User: A tryptophan on a strand marks the site on this target, a YopX protein domain-containing protein from Gammaproteobacteria.

Target: MIEPILENEFHHDGRGPELKRVVWTYEGKILKGFEYYNPEDVYEERNIKNIILEKVEVFSMAGEEVHGSIVANGETKAAIHRIVDSKWKTQFNPRHIADCEHYQIMFYDEIYDVICKSIVASTGRIVGDKKA

Starting minibinder: MSRYNYGAILIIILEDGKIRIQALYEGEYYELTEESPGVWRYRDEDFEAIIRFDEEESRFRFVDEEELEEEEEQ

In silico complex, binder last:
């Protein structure tokens, strides 16, 4: 079962928003979140959206065309879902992920599955402590 | 040209600030080892996966040996 988290912004071909940047904290060792554009917006800074993740313990990335059946059912228009009773989540050490949920974020070219404590979508760039 | 079509899924496990990288291929999980800073690899006679962090795109991605060699020449 999947539960939508965010209002839908899909391209006409059914693909999700355009991922602009994956954001990491401190030396690239912790996944902080994503910056993306909705399909109907002009791709400029004032229209950037973000997703911030708390306590990422596991994530996966698959190209949209190879993403298998971690979770299948796209009757929703949301780009971000919580995967209820995730079979994939059961494959990892429960001691580390007991307070986490499985979220799936569907971008245009790739799909991210994330096991983390919480997910928050908002507007703007993510302010991080990443150094160039 | 099909870095997303190796038939593998990239899995990154973030435990206490450490990164473990796995590839899921044909139902099996393969643990990659960091062979040099920022480069992870798994290889046997049937399957090979190479992952690096692409700083320009700010993401981990599959690469092949040719791409890796080009970066090292720079």

Expert: Every structure and every shift in binding here is computed rather than measured. The starting binder has no reliable placement on the target, so its contacts are unknown.

User: Call the best design so far the template. Does I11V, in the binder's first strand, leave binding unchanged?

Expert: Yes, predicted binding is about the same, and the template stays. Val11 rests against target Phe92, to no evident benefit.

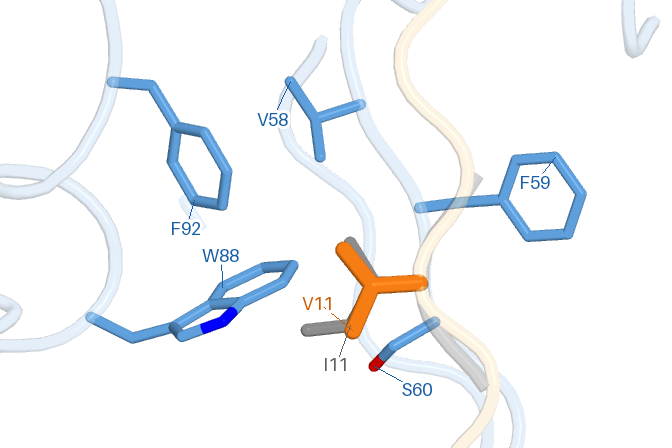
I11V near target Phe59 and Phe92, with the old side chain gray, the new one orange and target residues blue. Throughout, dashed lines are the polar contacts of just the one model drawn; the text goes by what most predictions agree on, which may be fewer bonds.

User: Does Y29S+R59Q, in the third and seventh strands, give better affinity?

Expert: No, predicted affinity is poorer. The binder still has no settled position, so contacts cannot explain why.

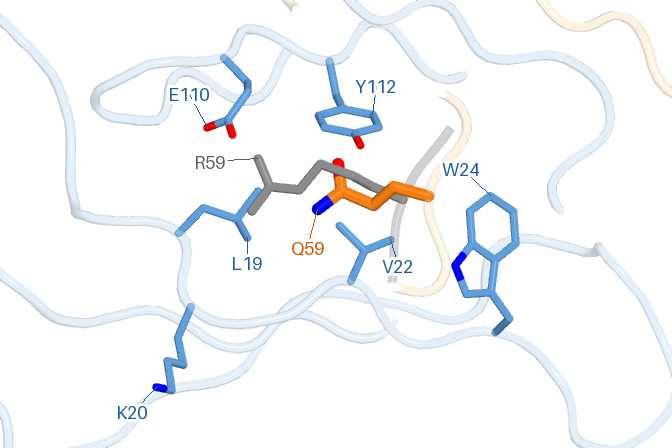
R59Q near target Val22, Glu110 and Tyr112.

User: Does L14D+S58Y, in the first and seventh strands, impair binding?

Expert: Yes, modelled binding is impaired. No reliable complex emerges, and neither change can be singled out.

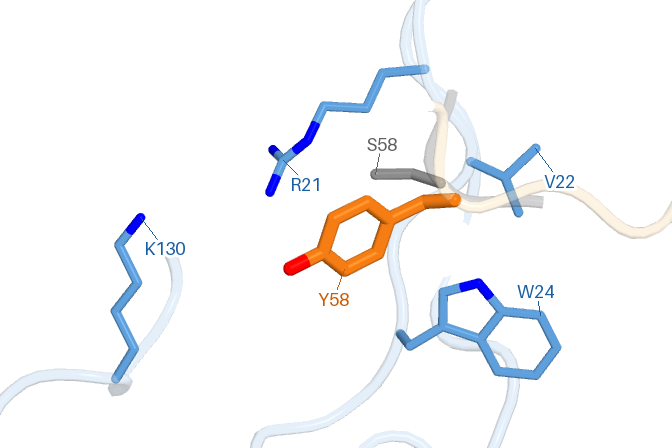
S58Y near target Val22 and Trp24.

User: Is F60Y, in the seventh strand, favorable?

Expert: Yes, it is predicted to help, and this design becomes the template. Tyr60 lies against target Trp24 and hydrogen-bonds to the backbone of target Gly28. The added hydroxyl probably anchors the ring in a way phenylalanine cannot.

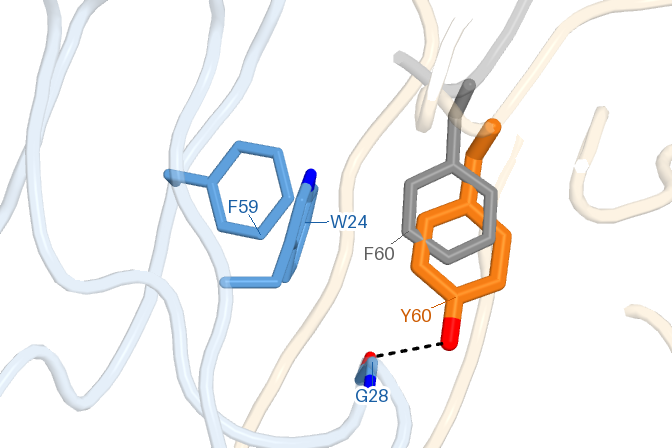
F60Y with target Trp24, Gly28 and Phe59.

User: The binder's first-strand Ile13 contacts target Val58 and Phe92. Does I13P leave binding unchanged?

Expert: No, predicted binding goes down, and the placement becomes uncertain. Proline lacks a backbone NH and likely distorts the strand.

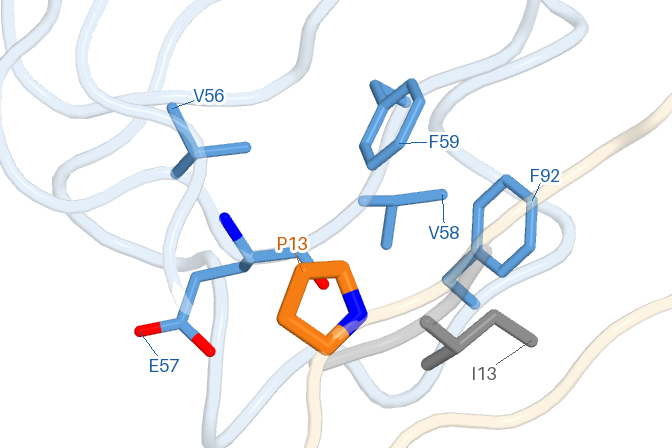
I13P laid onto the earlier pose, near target Val58 and Phe92.

User: Binder loop residue Asp16 grazes target His96, and sixth-strand Phe53 leans on target Trp24. Does D16A+F53H improve affinity?

Expert: No, computed affinity is far poorer, with no dependable pose. Losing aromatic packing on the tryptophan may matter, but either change could be responsible.

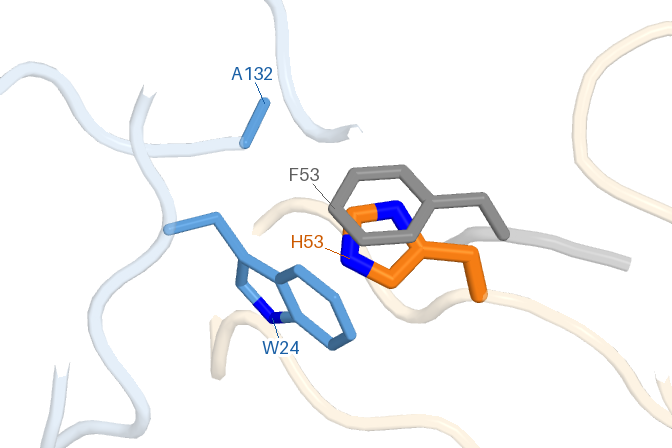
F53H beside target Trp24.

User: Does D16H alone, at that light contact with target His96, impair binding?

Expert: Yes, binding is predicted to weaken. The pose is again uncertain, which so faint an original contact does little to explain.

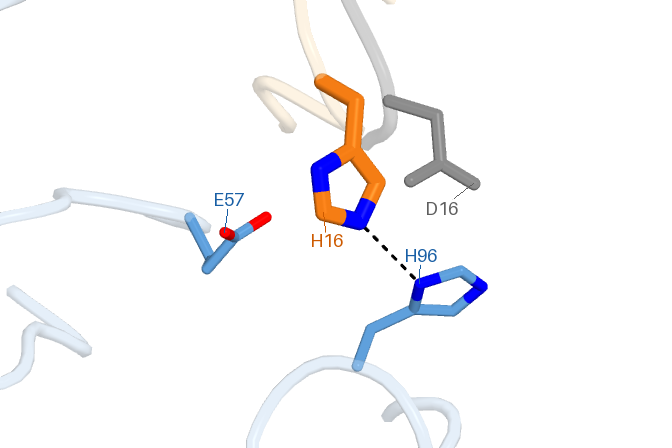
D16H near target Glu57 and His96.

User: Binder Ile11 only brushes target Val58, Phe59, Ser60, Trp88 and Phe92, while binder Ser58 makes a backbone hydrogen bond to target Trp24. Is I11V+S58M favorable?

Expert: Yes, the predicted gain is large, and both changes enter the template. Met58 keeps that bond and adds packing on the tryptophan, while Val11 settles against target Phe59. The binder also shifts: its Ile9 and Val11 take over backbone pairing with target Met61 and Phe59 from its Leu10 and Ile12. Such a one-residue slide changes which side chains meet the target and may improve the fit. I11V was neutral in the starting design, but neither change is isolated here.

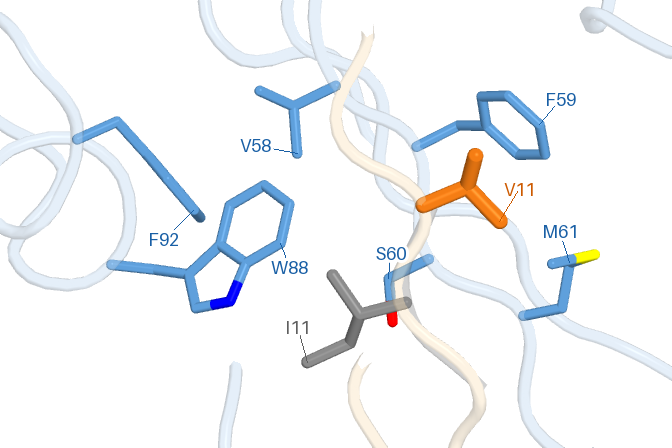
I11V with target Phe59, Ser60 and Met61.

User: Binder Ile13 now nestles among target Ile30, Val56, Glu57 and Phe59, with backbone hydrogen bonds to target Glu57 and His96. Does I13P leave binding unchanged on this template?

Expert: No, modelled binding falls sharply, and no reliable pose remains. Proline probably disrupts both strand pairing and hydrophobic packing.

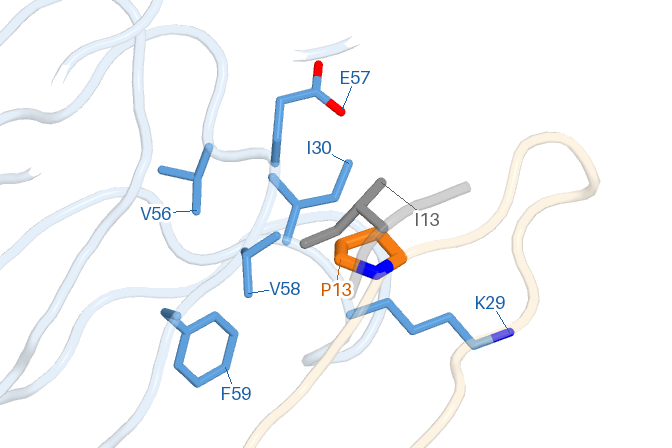
I13P near target Ile30, Val56, Glu57 and Phe59.

User: Gly17, in the binder's second strand, just reaches target Ile30. Does G17L give better affinity?

Expert: No, expected affinity is poorer. Leu17 packs against that isoleucine, binder Ile19 meets target Lys29, and binder Tyr60 gains a hydrogen bond to the backbone of target Gly28. However, binder Ile13 loses its packing with target Val56, Glu57 and Phe59, which seems to outweigh the gains.

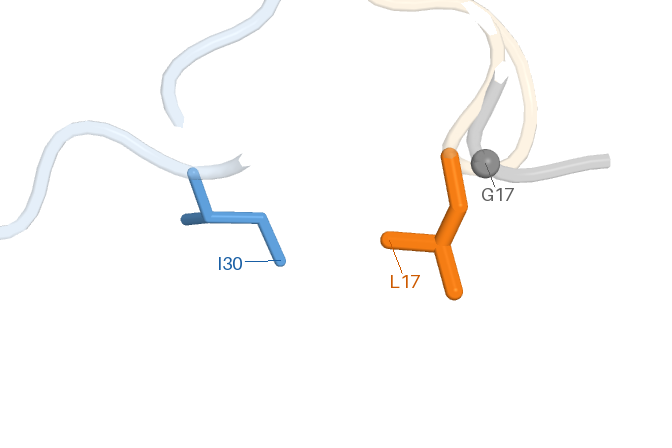
G17L beside target Ile30.

User: Binder loop residue Tyr6 rests on target Val66, while second-strand Leu24 has no consistent contact. Does Y6N+L24Y impair binding?

Expert: No, it improves predicted binding and becomes the template. Tyr24 reaches target Ile70, though Asn6 only skims target Val66 and binder Leu10 leaves target Ser60. The longer aromatic side chain may help by covering a hydrophobic spot on the target's helix, but the two changes cannot be separated.

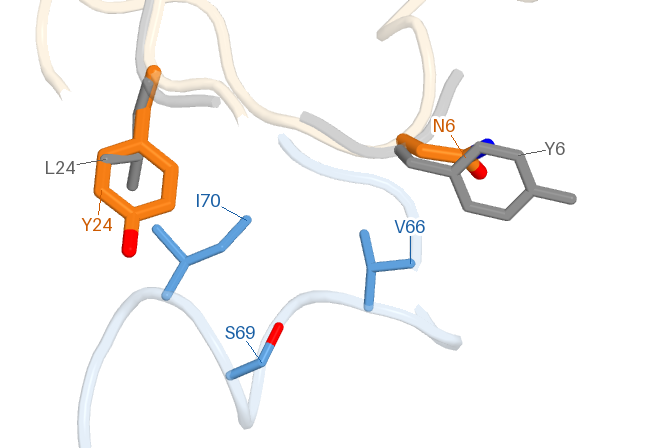
Y6N+L24Y with target Val66, Ser69 and Ile70.

User: Binder loop residue Tyr4 lies against target Met61, Ala62 and Glu110, hydrogen-bonding to the glutamate. Is Y4R favorable?

Expert: No, it is predicted to be strongly unfavorable. Arg4 finds no lasting contact, and binder Arg3 loses its salt bridge to target Glu110. A complementary charge apparently cannot replace the ring's packing, which may also position the loop.

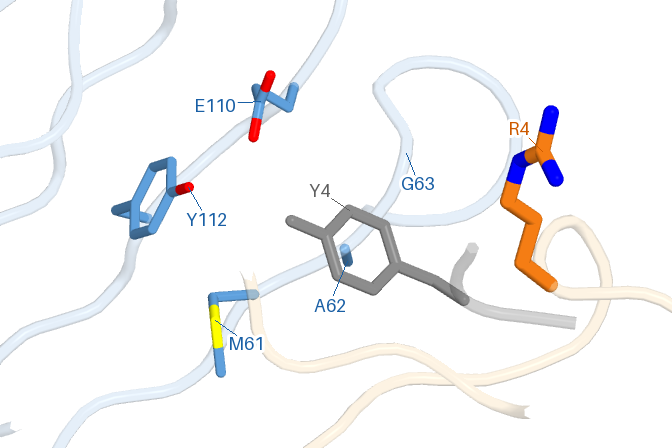
Y4R near target Met61, Ala62 and Glu110.

User: Binder loop residue Glu15 lightly touches target His96. Does E15R leave binding unchanged?

Expert: Yes, computed binding is about equal, so the template stays. Arg15 packs against the histidine, but charge here seems to matter little.

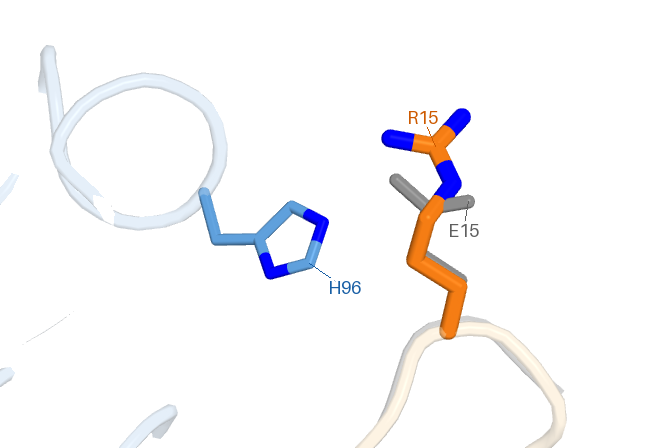
E15R beside target His96.

User: Binder Ile9 and Val11 pair and pack with target Met61 and Phe59, respectively. Does I9V+V11F improve affinity?

Expert: No, predicted affinity is far poorer, and the binder has no clear placement. Phenylalanine may crowd the paired strands, or the shorter valine may give up needed packing.

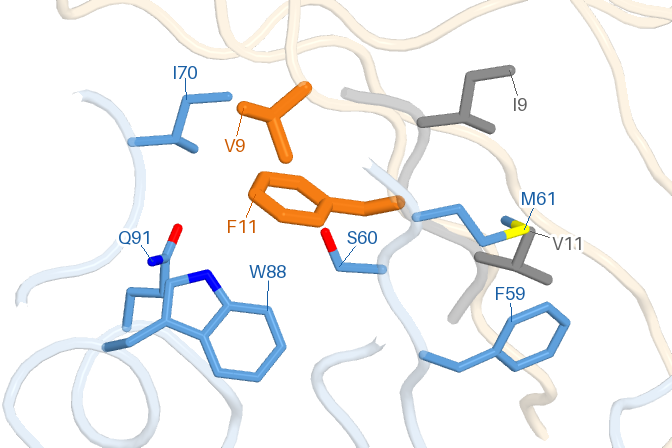
I9V+V11F laid onto the earlier pose, near target Phe59 and Met61.

User: Does I13D, replacing the isoleucine among target Ile30, Val56, Glu57 and Phe59, impair binding?

Expert: Yes, severely, by prediction. Asp13 keeps the backbone pairing with target Glu57 and still contacts it and target Ile30, but loses the other packing. A negative charge in a largely hydrophobic patch, close to a glutamate, is the likely problem.

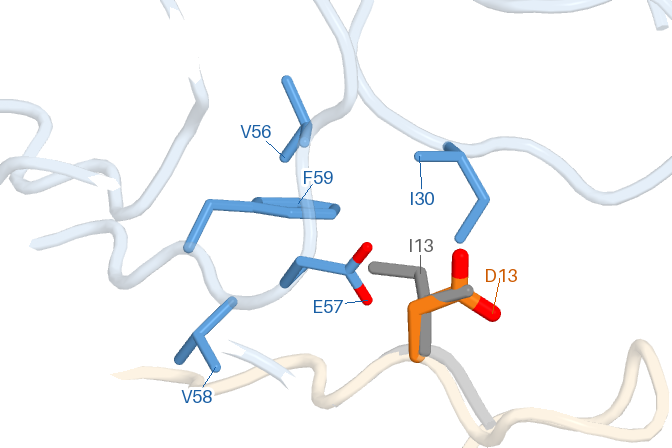
I13D with target Ile30, Glu57 and Phe59.

User: Binder Asn6 skims target Val66, and binder Ile9 pairs and packs with target Met61. Is N6Q+I9R favorable?

Expert: No, modelled binding is much worse. Gln6 makes no steady contact, while Arg9 hydrogen-bonds to target Ser60, touches target Ala62 and forms a salt bridge with target Asp113. The binder shifts, so its Leu10 pairs with target Met61, its Val11 loses pairing with target Phe59, and its Arg3 loses the salt bridge. The disturbed strand alignment plausibly costs more than the new polar contacts return.

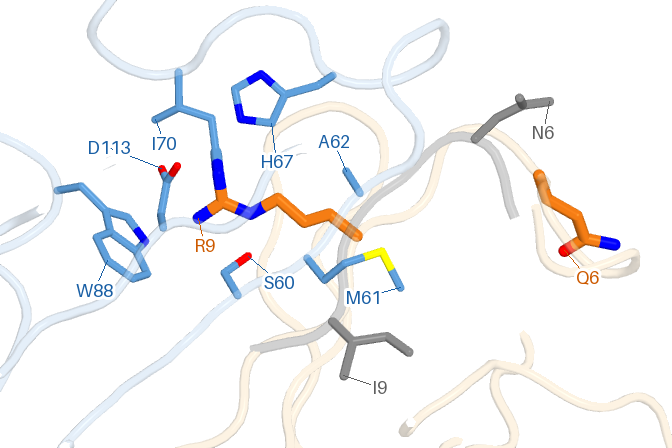
N6Q+I9R near target Ser60, Ala62 and Asp113, with the old binder laid onto the new pose.

User: Binder Tyr60 now sits among target Trp24, Lys29, Phe59 and Met61, hydrogen-bonding to the lysine's backbone. Does Y60M leave binding unchanged?

Expert: No, predicted binding drops steeply, leaving no trustworthy pose. Since phenylalanine also does worse than tyrosine, this position probably benefits from a hydroxyl held on a rigid ring.

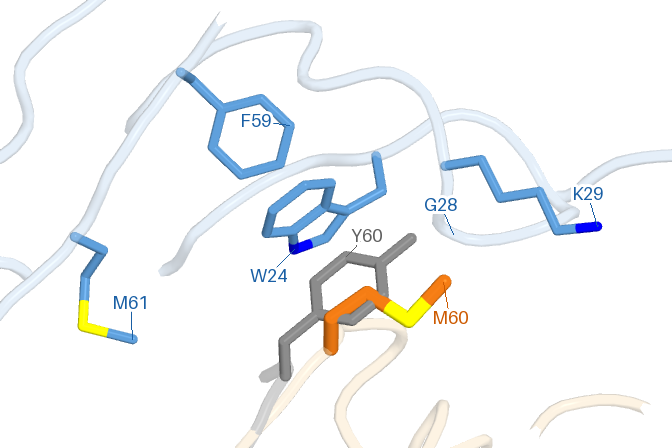
Y60M near target Trp24, Lys29, Phe59 and Met61.

User: Binder Tyr4 contacts target Met61, Ala62 and Glu110, and first-strand Ala8 touches target Ile70. Does Y4F+A8E give better affinity?

Expert: No, computed affinity is poorer. Phe4 keeps the packing and adds target Gly63, but cannot hydrogen-bond to target Glu110. Glu8 moves to target Ala62, and binder Leu10 regains target Ser60. Either the missing hydroxyl or the larger, charged glutamate could explain the loss.

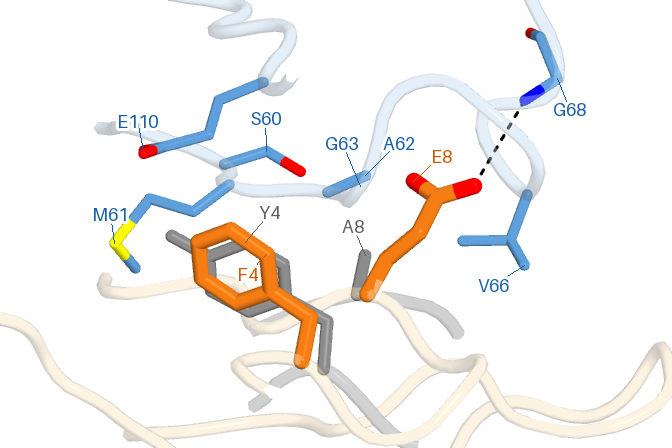
Y4F+A8E with target Met61, Ala62, Gly63 and Glu110.

User: Binder Arg59 rests on target Val22, forms a salt bridge with target Glu110 and hydrogen-bonds to target Tyr112. Does Y4I+R59V, which also replaces that loop tyrosine, impair binding?

Expert: Yes, the predicted loss is large. Ile4 has no stable contact, and Val59 only brushes target Val22, Trp24 and Tyr112. Binder Arg3 loses its salt bridge, and binder Ile9 its packing on target Met61. Together the changes appear to dismantle the network around target Glu110.

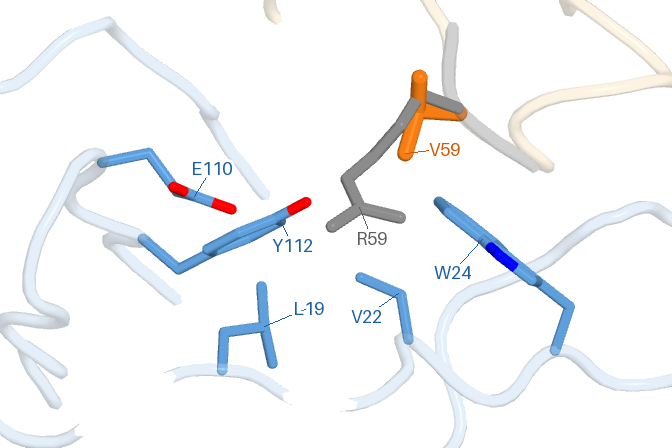
R59V near target Val22, Glu110 and Tyr112.

User: Which design is best overall?

Expert: The one carrying Y6N+I11V+L24Y+S58M+F60Y. It is predicted to bind far better than the start, with a confidently modelled interface.

Its sequence: MSRYNNGAILVIILEDGKIRIQAYYEGEYYELTEESPGVWRYRDEDFEAIIRFDEEEMRYRFVDEEELEEEEEQ

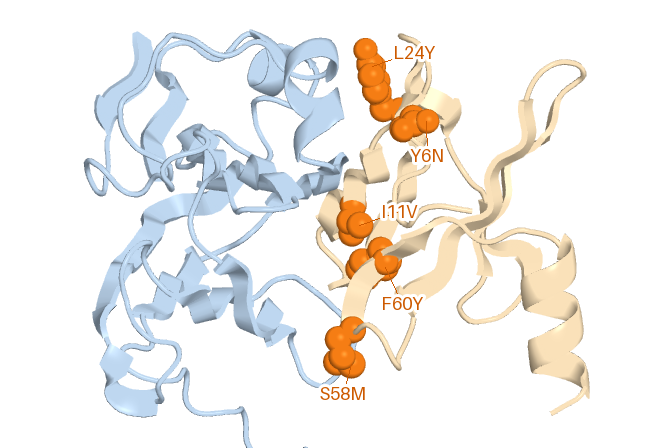
The final complex, with the target pale blue, the binder pale orange and side chains that differ from the start as orange spheres.

User: What does this target want from a binder?

Expert: The predictions favor a strand whose Ile9, Val11 and Ile13 pair with target Met61, Phe59 and Glu57, using branched hydrophobic side chains. Between them, binder Leu10 and Ile12 cover target Trp88, Val58 and Phe92.

Around target Trp24, they favor binder Tyr60, with both ring and hydroxyl, accompanied by Phe53 and Met58. Around target Glu110, they favor the binder's aromatic Tyr4 and positively charged Arg3 and Arg59. Binder Ala8 and Tyr24 add packing on target Ile70, though their individual worth is unknown.

The predictions argue against proline or aspartate at binder position 13 and against replacing Tyr4 or Tyr60. Paired changes also caution against charge at position 9 and bulk at position 11. Extra contacts appear to be a poor trade when they cost the strand its packing or alignment.